# A nanobody against the PpiC domain of SurA

This site asks a binder to satisfy exposed polar groups while covering the hydrophobic side chains beside them. It lies on the PpiC domain of the chaperone SurA from Ralstonia nicotianae, and much of it is built from loops.

Target sequence: VAQTQVRHILIKTGPTMSADDARRQLAGLRDRIVHGYDFGDAARRYSQDTSASAGGELGWVSPGQLVPEFEQAMGLLKPGEVSQPVQSQFGLHLIQVEG

Starting nanobody (VHH): QVQLQESGGGLVQAGGSLRLTCALSERISSIITLGWFRQPPGKEREFVASLLVSDGSTHYTDSVKGRFTISRDNAENTLYLQMNSLKTEDTAVYYCAAILDRPGRSPVVYAYWGQGTQVTVSS

A model of the two together, with the target as the first chain:
Amino acid sequence: VAQTQVRHILIKTGPTMSADDARRQLAGLRDRIVHGYDFGDAARRYSQDTSASAGGELGWVSPGQLVPEFEQAMGLLKPGEVSQPVQSQFGLHLIQVEG
Amino acid sequence: QVQLQESGGGLVQAGGSLRLTCALSERISSIITLGWFRQPPGKEREFVASLLVSDGSTHYTDSVKGRFTISRDNAENTLYLQMNSLKTEDTAVYYCAAILDRPGRSPVVYAYWGQGTQVTVSS
Repeated sequence: VAQTQVRHILIKTGPTMSADDARRQLAGLRDRIVHGYDFGDAARRYSQDTSASAGGELGWVSPGQLVPEFEQAMGLLKPGEVSQPVQSQFGLHLIQVEG
Repeated sequence: QVQLQESGGGLVQAGGSLRLTCALSERISSIITLGWFRQPPGKEREFVASLLVSDGSTHYTDSVKGRFTISRDNAENTLYLQMNSLKTEDTAVYYCAAILDRPGRSPVVYAYWGQGTQVTVSS
């Protein structure tokens, strides 16, 4: 069974952070990352997921282990590629497939 | 450690119904998300349905919408999957899974899994 090494950045949505605002912040952050800002450093600084201190690392994941909208977006990425902002029930994500 | 155990699988003719049950060792109120996944023969495990505990909202993969219903019983600490109008392509091992709010756990990863129960739909 093939596994995928993946990391992500989450901006949570809620009463003080709309989905539109979170998407705009992540779109700006993605632009910085594709132009040289380290994804891991961005995750440590901006991600609100518990993985933030590990540079956003979720490790190696198997098919059918992730929430579906995350897994669908991940499946469209080439290694090294960073997704557009992806919405989940928790907020907005940038996703990067590493291997 | 949280334990999940599926039951209710079996052999059923197309058009029939089954209800899968998932018993949990931890109270549902302490869980973020509950889900059902399935692994068809020779294929990778895929998402079927989920239930967000905080507000009860549900999500389904397109192929099961209108036929399958995920639900829970907090008093019995049990997750259900009601499967109606079954098709041969629903044949799979079905797994229940959970996302818990634990240190070091991302809310996008189902980290807790049952052993699976076989559902076989014959024509």

Every verdict on binding, like every structure, was computed rather than measured. Residues are numbered sequentially along each chain, not by an antibody scheme.

In the starting model, the binder's CDR3 paired with the backbone of target Q65 and V67 and reached across to target D49 and T50. CDR1 and CDR2 met the target loop bearing Q89 and F90, while framework residues lay against target P63, G64 and P68.

## CDR3 and its backbone contacts

In round 1, R105T strengthened the predicted association relative to the starting design. At this CDR3 position, both arginine and threonine hydrogen-bonded through their backbone to target T50. That unchanged bond did not explain the gain, although shedding a long, charged side chain may have helped. R105T was carried forward.

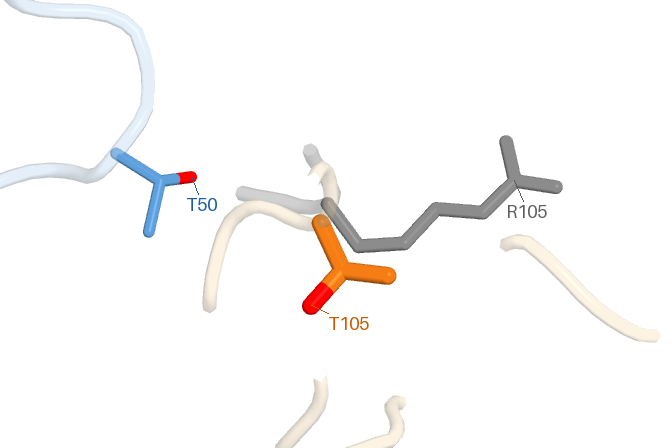
R105T beside target T50, with the old side chain in gray, the new one in orange and the target in blue. Dashes in these pictures mark polar contacts in a single prediction; only those that persist from model to model count as bonds in the text.

In round 2, T33P/Y110I seemed to strongly disfavor modelled complex formation compared with the best design so far. In CDR1, T33 had initially hydrogen-bonded to target Q89 but by now only grazed it. In CDR3, Y110 had paired with the backbone of target Q65 and covered Q65, L66 and V67. The variant could not be placed reliably. Proline may have distorted CDR1, or isoleucine may have replaced the aromatic ring poorly.

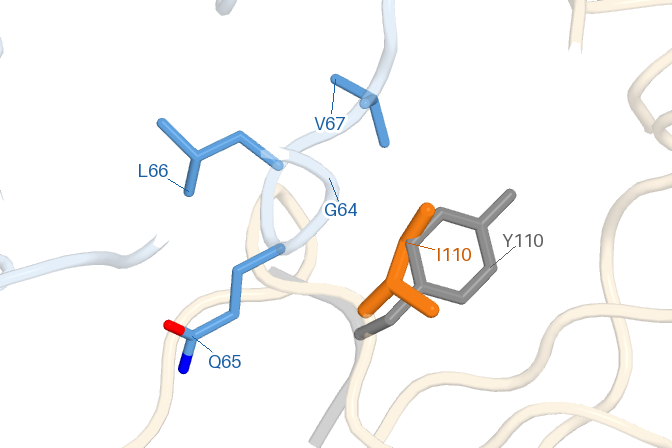
Y110I with target G64, Q65, L66 and V67.

Round 3 introduced V108T, and the binder was predicted to bind far less readily. V108 in CDR3 had paired with the backbone of target V67 and nestled against V67 and F70. Threonine is nearly the same shape but exchanges a methyl group for a hydroxyl. No dependable complex emerged, plausibly because burying that hydroxyl among hydrophobic side chains was costly.

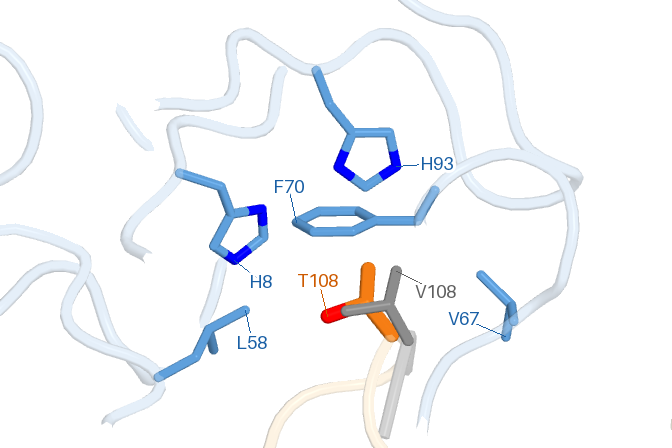
V108T with target H8, L58, V67, F70 and H93.

## CDR1 against target F90

The verdict on I32V, in round 4, was a binder of about equal predicted strength. Valine rested against target F90 as isoleucine had, and binder L52 in CDR2 gained contact with the same ring. The extra carbon of isoleucine appeared dispensable, but I32 stayed.

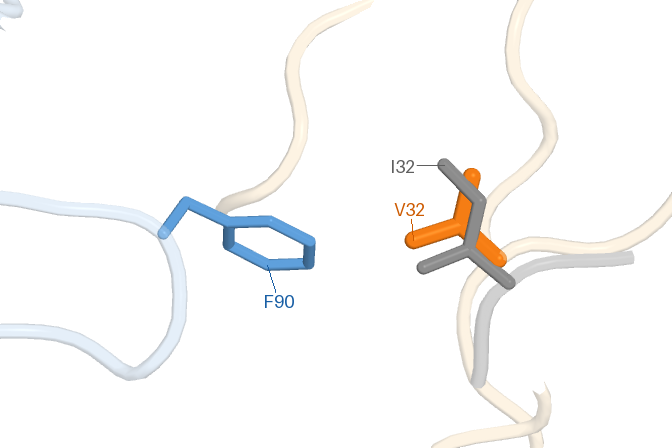
I32V beside target F90.

## CDR3 between target D49 and V67

In round 5, S106H/V109L greatly weakened the predicted association. Binder S106 had hydrogen-bonded to target D49, and V109 had fitted against target L58, Q65 and L66. Both replacements were larger, so crowding was a possible cause, but there was no trustworthy structure in which to check it.

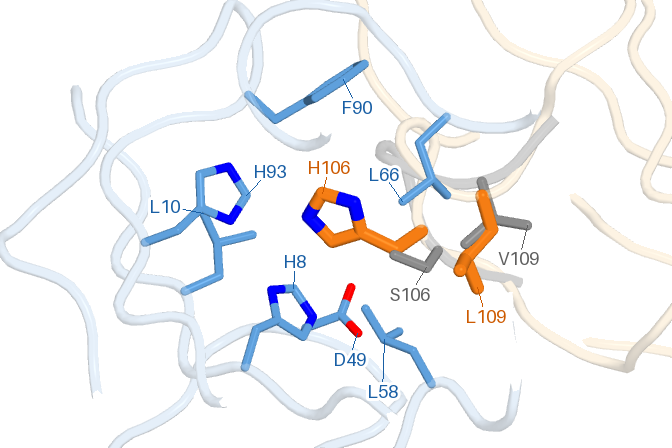
S106H/V109L with target H8, L10, D49, L58, L66, F90 and H93.

Round 6 tried S106R/V109L, which appeared to disfavor the computed complex by a wide margin. In principle, arginine could have replaced serine's hydrogen bond to target D49 with a salt bridge, yet no convincing binding mode was found. Leucine might also have upset valine's fit against target L58, Q65 and L66. V109L was never tested alone, so its share remained unknown.

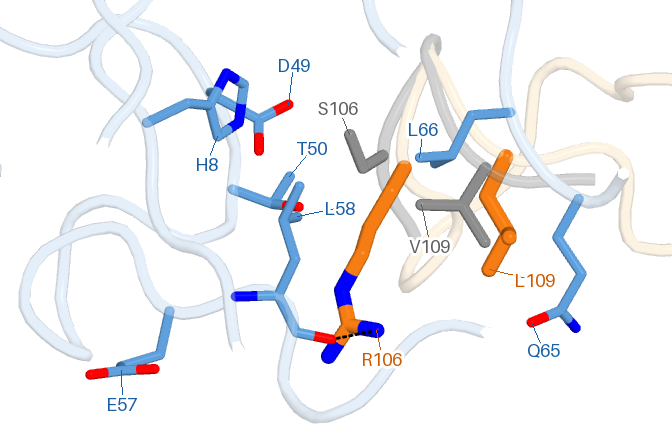
S106R/V109L with target H8, D49, T50, E57, L58, Q65 and L66.

With S106D in round 7, the nanobody was expected to bind much less readily. The substitution put a carboxylate where serine had bonded to target D49, itself a carboxylate. Charge repulsion could have compounded the loss of the hydroxyl, although the variant's placement was too uncertain to show this.

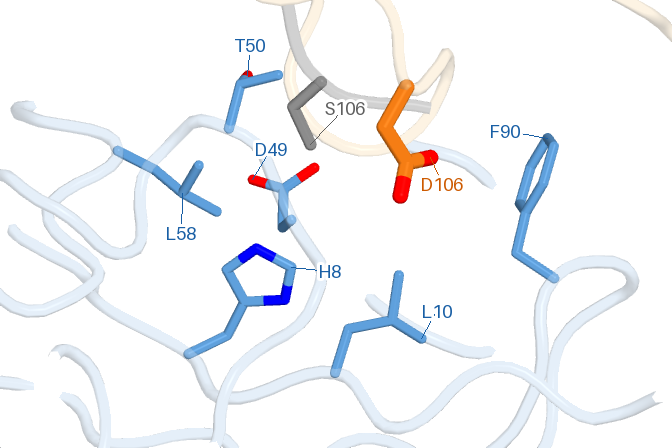
S106D with target H8, L10, D49, T50, L58 and F90.

Round 8's variant, S106L, was judged a severely impaired binder in the prediction. Leucine's side chain cannot hydrogen-bond to target D49, and the complex had no well-defined arrangement. Because leucine is neutral, charge alone could not account for the losses at this position. Added bulk and the missing hydroxyl both remained candidates.

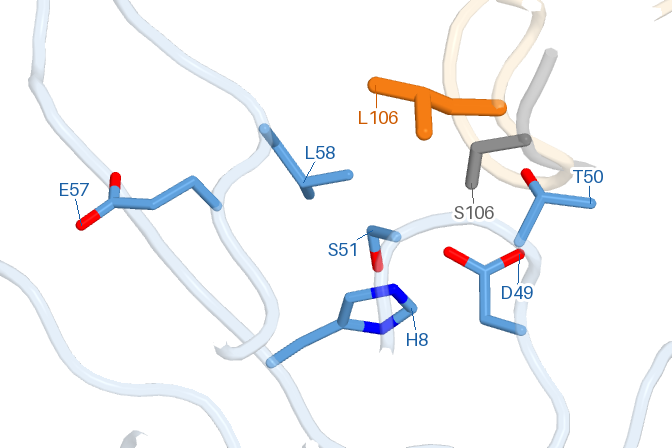
S106L with target H8, D49, T50, S51, E57 and L58.

In round 9, Y110S sharply weakened the modelled association. Serine could in principle keep the backbone bond to target Q65, but it is too small to cover Q65, L66 and V67 as tyrosine had. The absence of a reliable complex suggested that the ring helped hold the backbone pairing in place. Losing it could also have been enough to explain round 2.

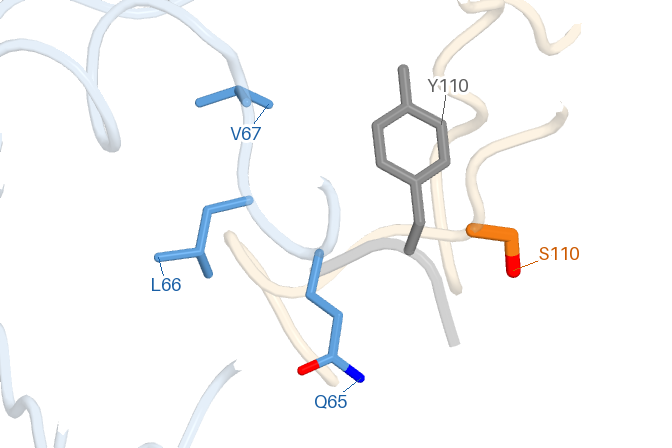
Y110S with target Q65, L66 and V67.

In round 10, T105L seemed to leave predicted complex formation essentially unaffected. Leucine kept the backbone hydrogen bond to target T50, which implied that threonine's hydroxyl contributed little. T105 remained in the best design so far.

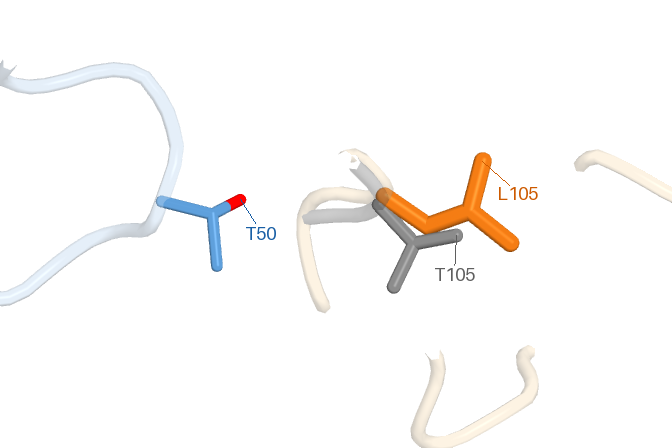
T105L beside target T50.

Round 11 brought T105A, and the binder was computed to bind about as before. The backbone bond to target T50 survived again. With threonine, leucine and alanine performing alike, the gain in round 1 probably came from removing arginine. Alanine was not adopted.

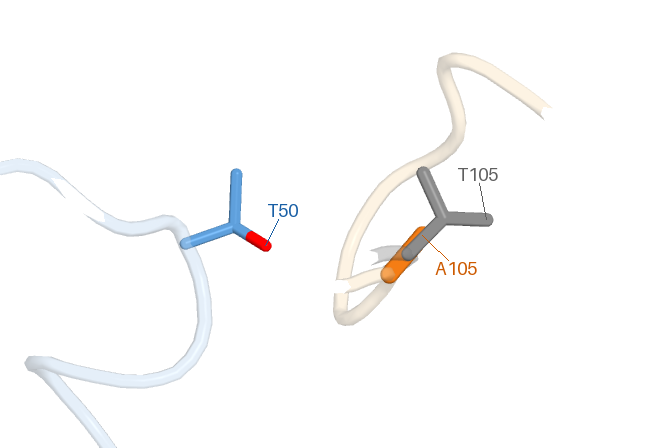
T105A beside target T50.

For P107R/Y110P, in round 12, the predicted verdict was a heavily impaired binder. Binder P107 had leaned on target F90, while Y110 had lain along target Q65, L66 and V67. Proline at 110 lacks both the aromatic ring and a backbone NH, and arginine at 107 brought charge to a hydrophobic contact. No credible geometry resulted, and the two effects could not be separated.

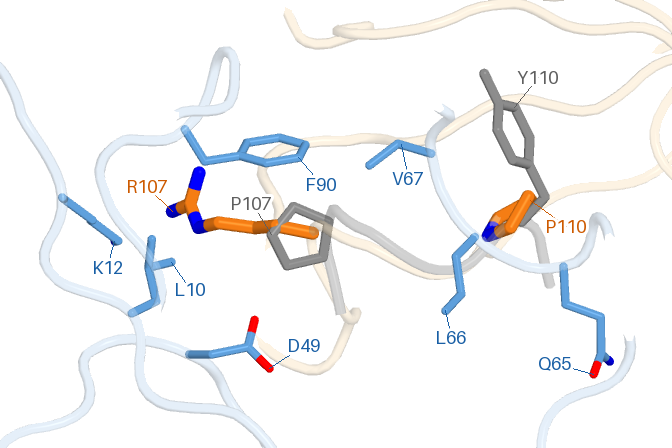
P107R/Y110P with target L10, K12, D49, Q65, L66, V67 and F90.

In round 13, A111D did not appreciably alter the predicted association. Alanine had made no lasting contact, and aspartate only brushed target Q65. Elsewhere, binder R45 settled against target G64 and binder L52 against target F90, with no net benefit. Position 111 probably tolerated the charge because it lay at the rim of the interface. The substitution was not kept.

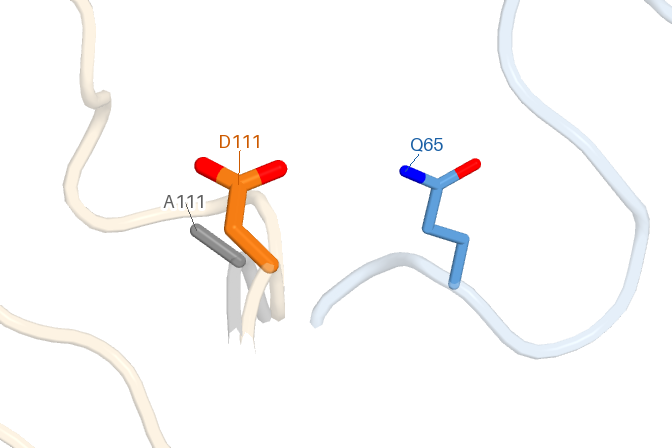
A111D beside target Q65.

In round 14, S106G seemed to make the modelled complex far less favorable. Glycine removed the side chain that had bonded to target D49, and the binder found no clear seat on the target. Bulk could not explain this loss. The missing hydroxyl was common to every replacement of S106, though glycine may also have loosened the loop.

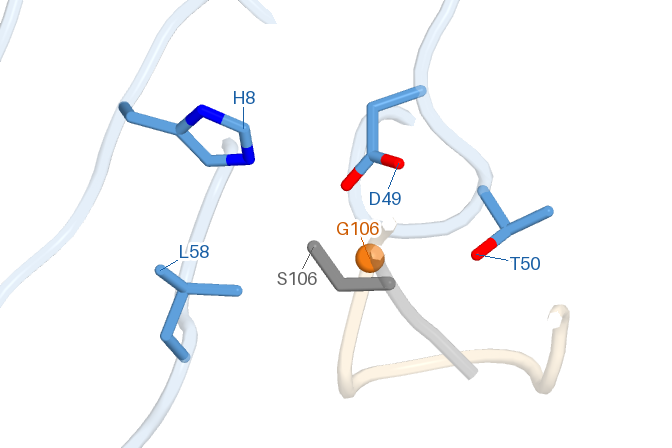
S106G with target H8, D49, T50 and L58.

## CDR1 and CDR2 near target Q89

Round 15 combined T33L/S57P, and the binder was predicted to bind more readily than the best design so far. T33 had only skimmed target Q89, whereas L33 lightly touched both Q89 and V67. Binder position 57 in CDR2 made no steady contact as serine or proline, and binder L52 lost its packing against target Q89.

These small shifts did not clearly explain the gain. Leucine may have suited the hydrophobic surroundings, or proline may have stiffened CDR2. Neither was tested alone, and both were carried forward.

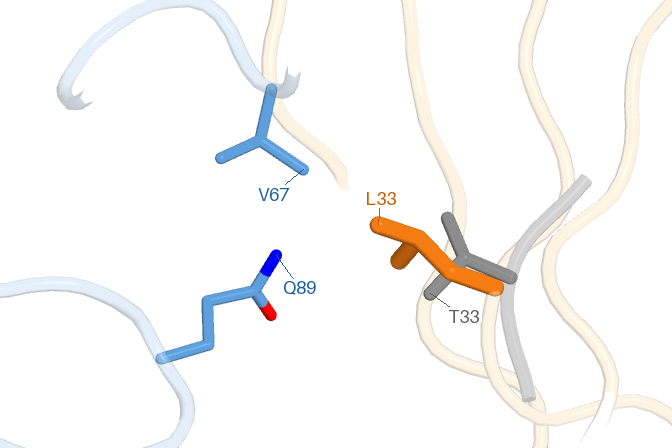
T33L with target V67 and Q89.

## CDR3 beside target D49 and F90

Round 16 applied S106G to the updated design, and the computed verdict was a much poorer binder. This time the complex could be inspected. The hydrogen bond to target D49 was gone, leaving glycine in faint contact with D49, T50 and L58. The backbone bond to target T50 moved from binder T105 to G104, and framework W113 gained contact with target Q65. The shift suggested that serine's bond also kept the neighboring loop in register, and S106 stayed.

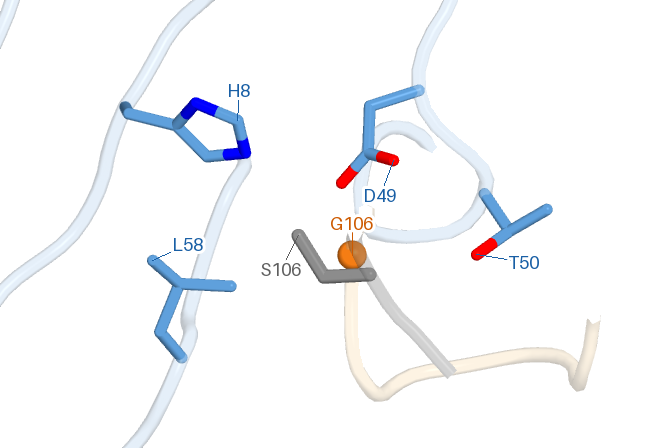
S106G among target H8, D49, T50 and L58.

In round 17, P107I greatly strengthened the predicted association. Isoleucine preserved proline's contact with target F90 and added a backbone hydrogen bond to target D49, while binder V108 gained packing against target H8. Proline has no backbone NH to donate, so the likely explanation was that isoleucine supplied one while keeping a hydrophobic surface against the ring. P107I was retained.

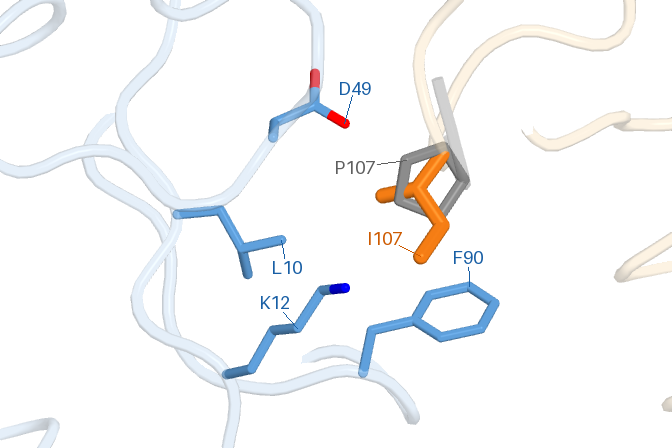
P107I with target L10, K12, D49 and F90.

## The whole interface

The best design overall carried T33L/S57P/R105T/P107I. Its predicted binding was far better than that of the starting nanobody, and its interface was modelled with confidence.

Final sequence: QVQLQESGGGLVQAGGSLRLTCALSERISSIILLGWFRQPPGKEREFVASLLVSDGPTHYTDSVKGRFTISRDNAENTLYLQMNSLKTEDTAVYYCAAILDRPGTSIVVYAYWGQGTQVTVSS

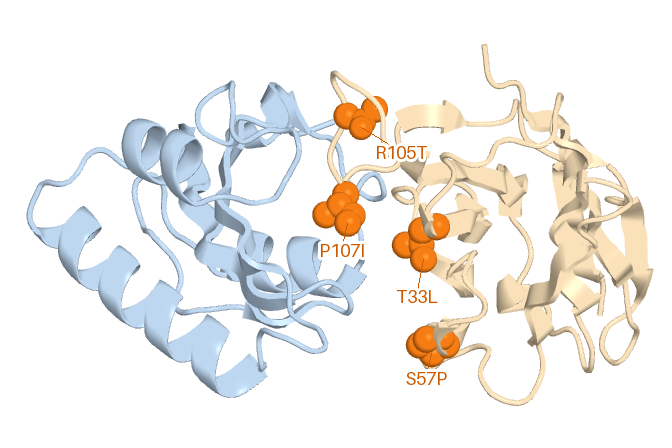
The final complex, with the target in pale blue, the binder in pale orange and the side chains that differ from the start as orange spheres.

The predictions favored an interface carried by binder positions 106 to 110. At target D49, they favored serine at 106 for its hydrogen bond, followed at 107 by a hydrophobic residue with a free backbone NH, such as isoleucine. Along the target's Q65 to V67 stretch, they favored backbone pairing supported by a nonpolar valine at 108 and a large aromatic tyrosine at 110. Valine at 109 fitted against target L58, Q65 and L66, though its importance was never isolated.

Target F90 ended up surrounded by the aliphatic side chains of binder I32, L33, L52 and I107, while framework F37, E44, R45 and F47 kept their starting contacts. There was latitude at binder position 32 for valine, at 105 for the neutral residues tried, and at 111 for aspartate. The predictions argued against arginine at 105, any tested replacement of S106, a polar group at 108 and loss of the ring at 110.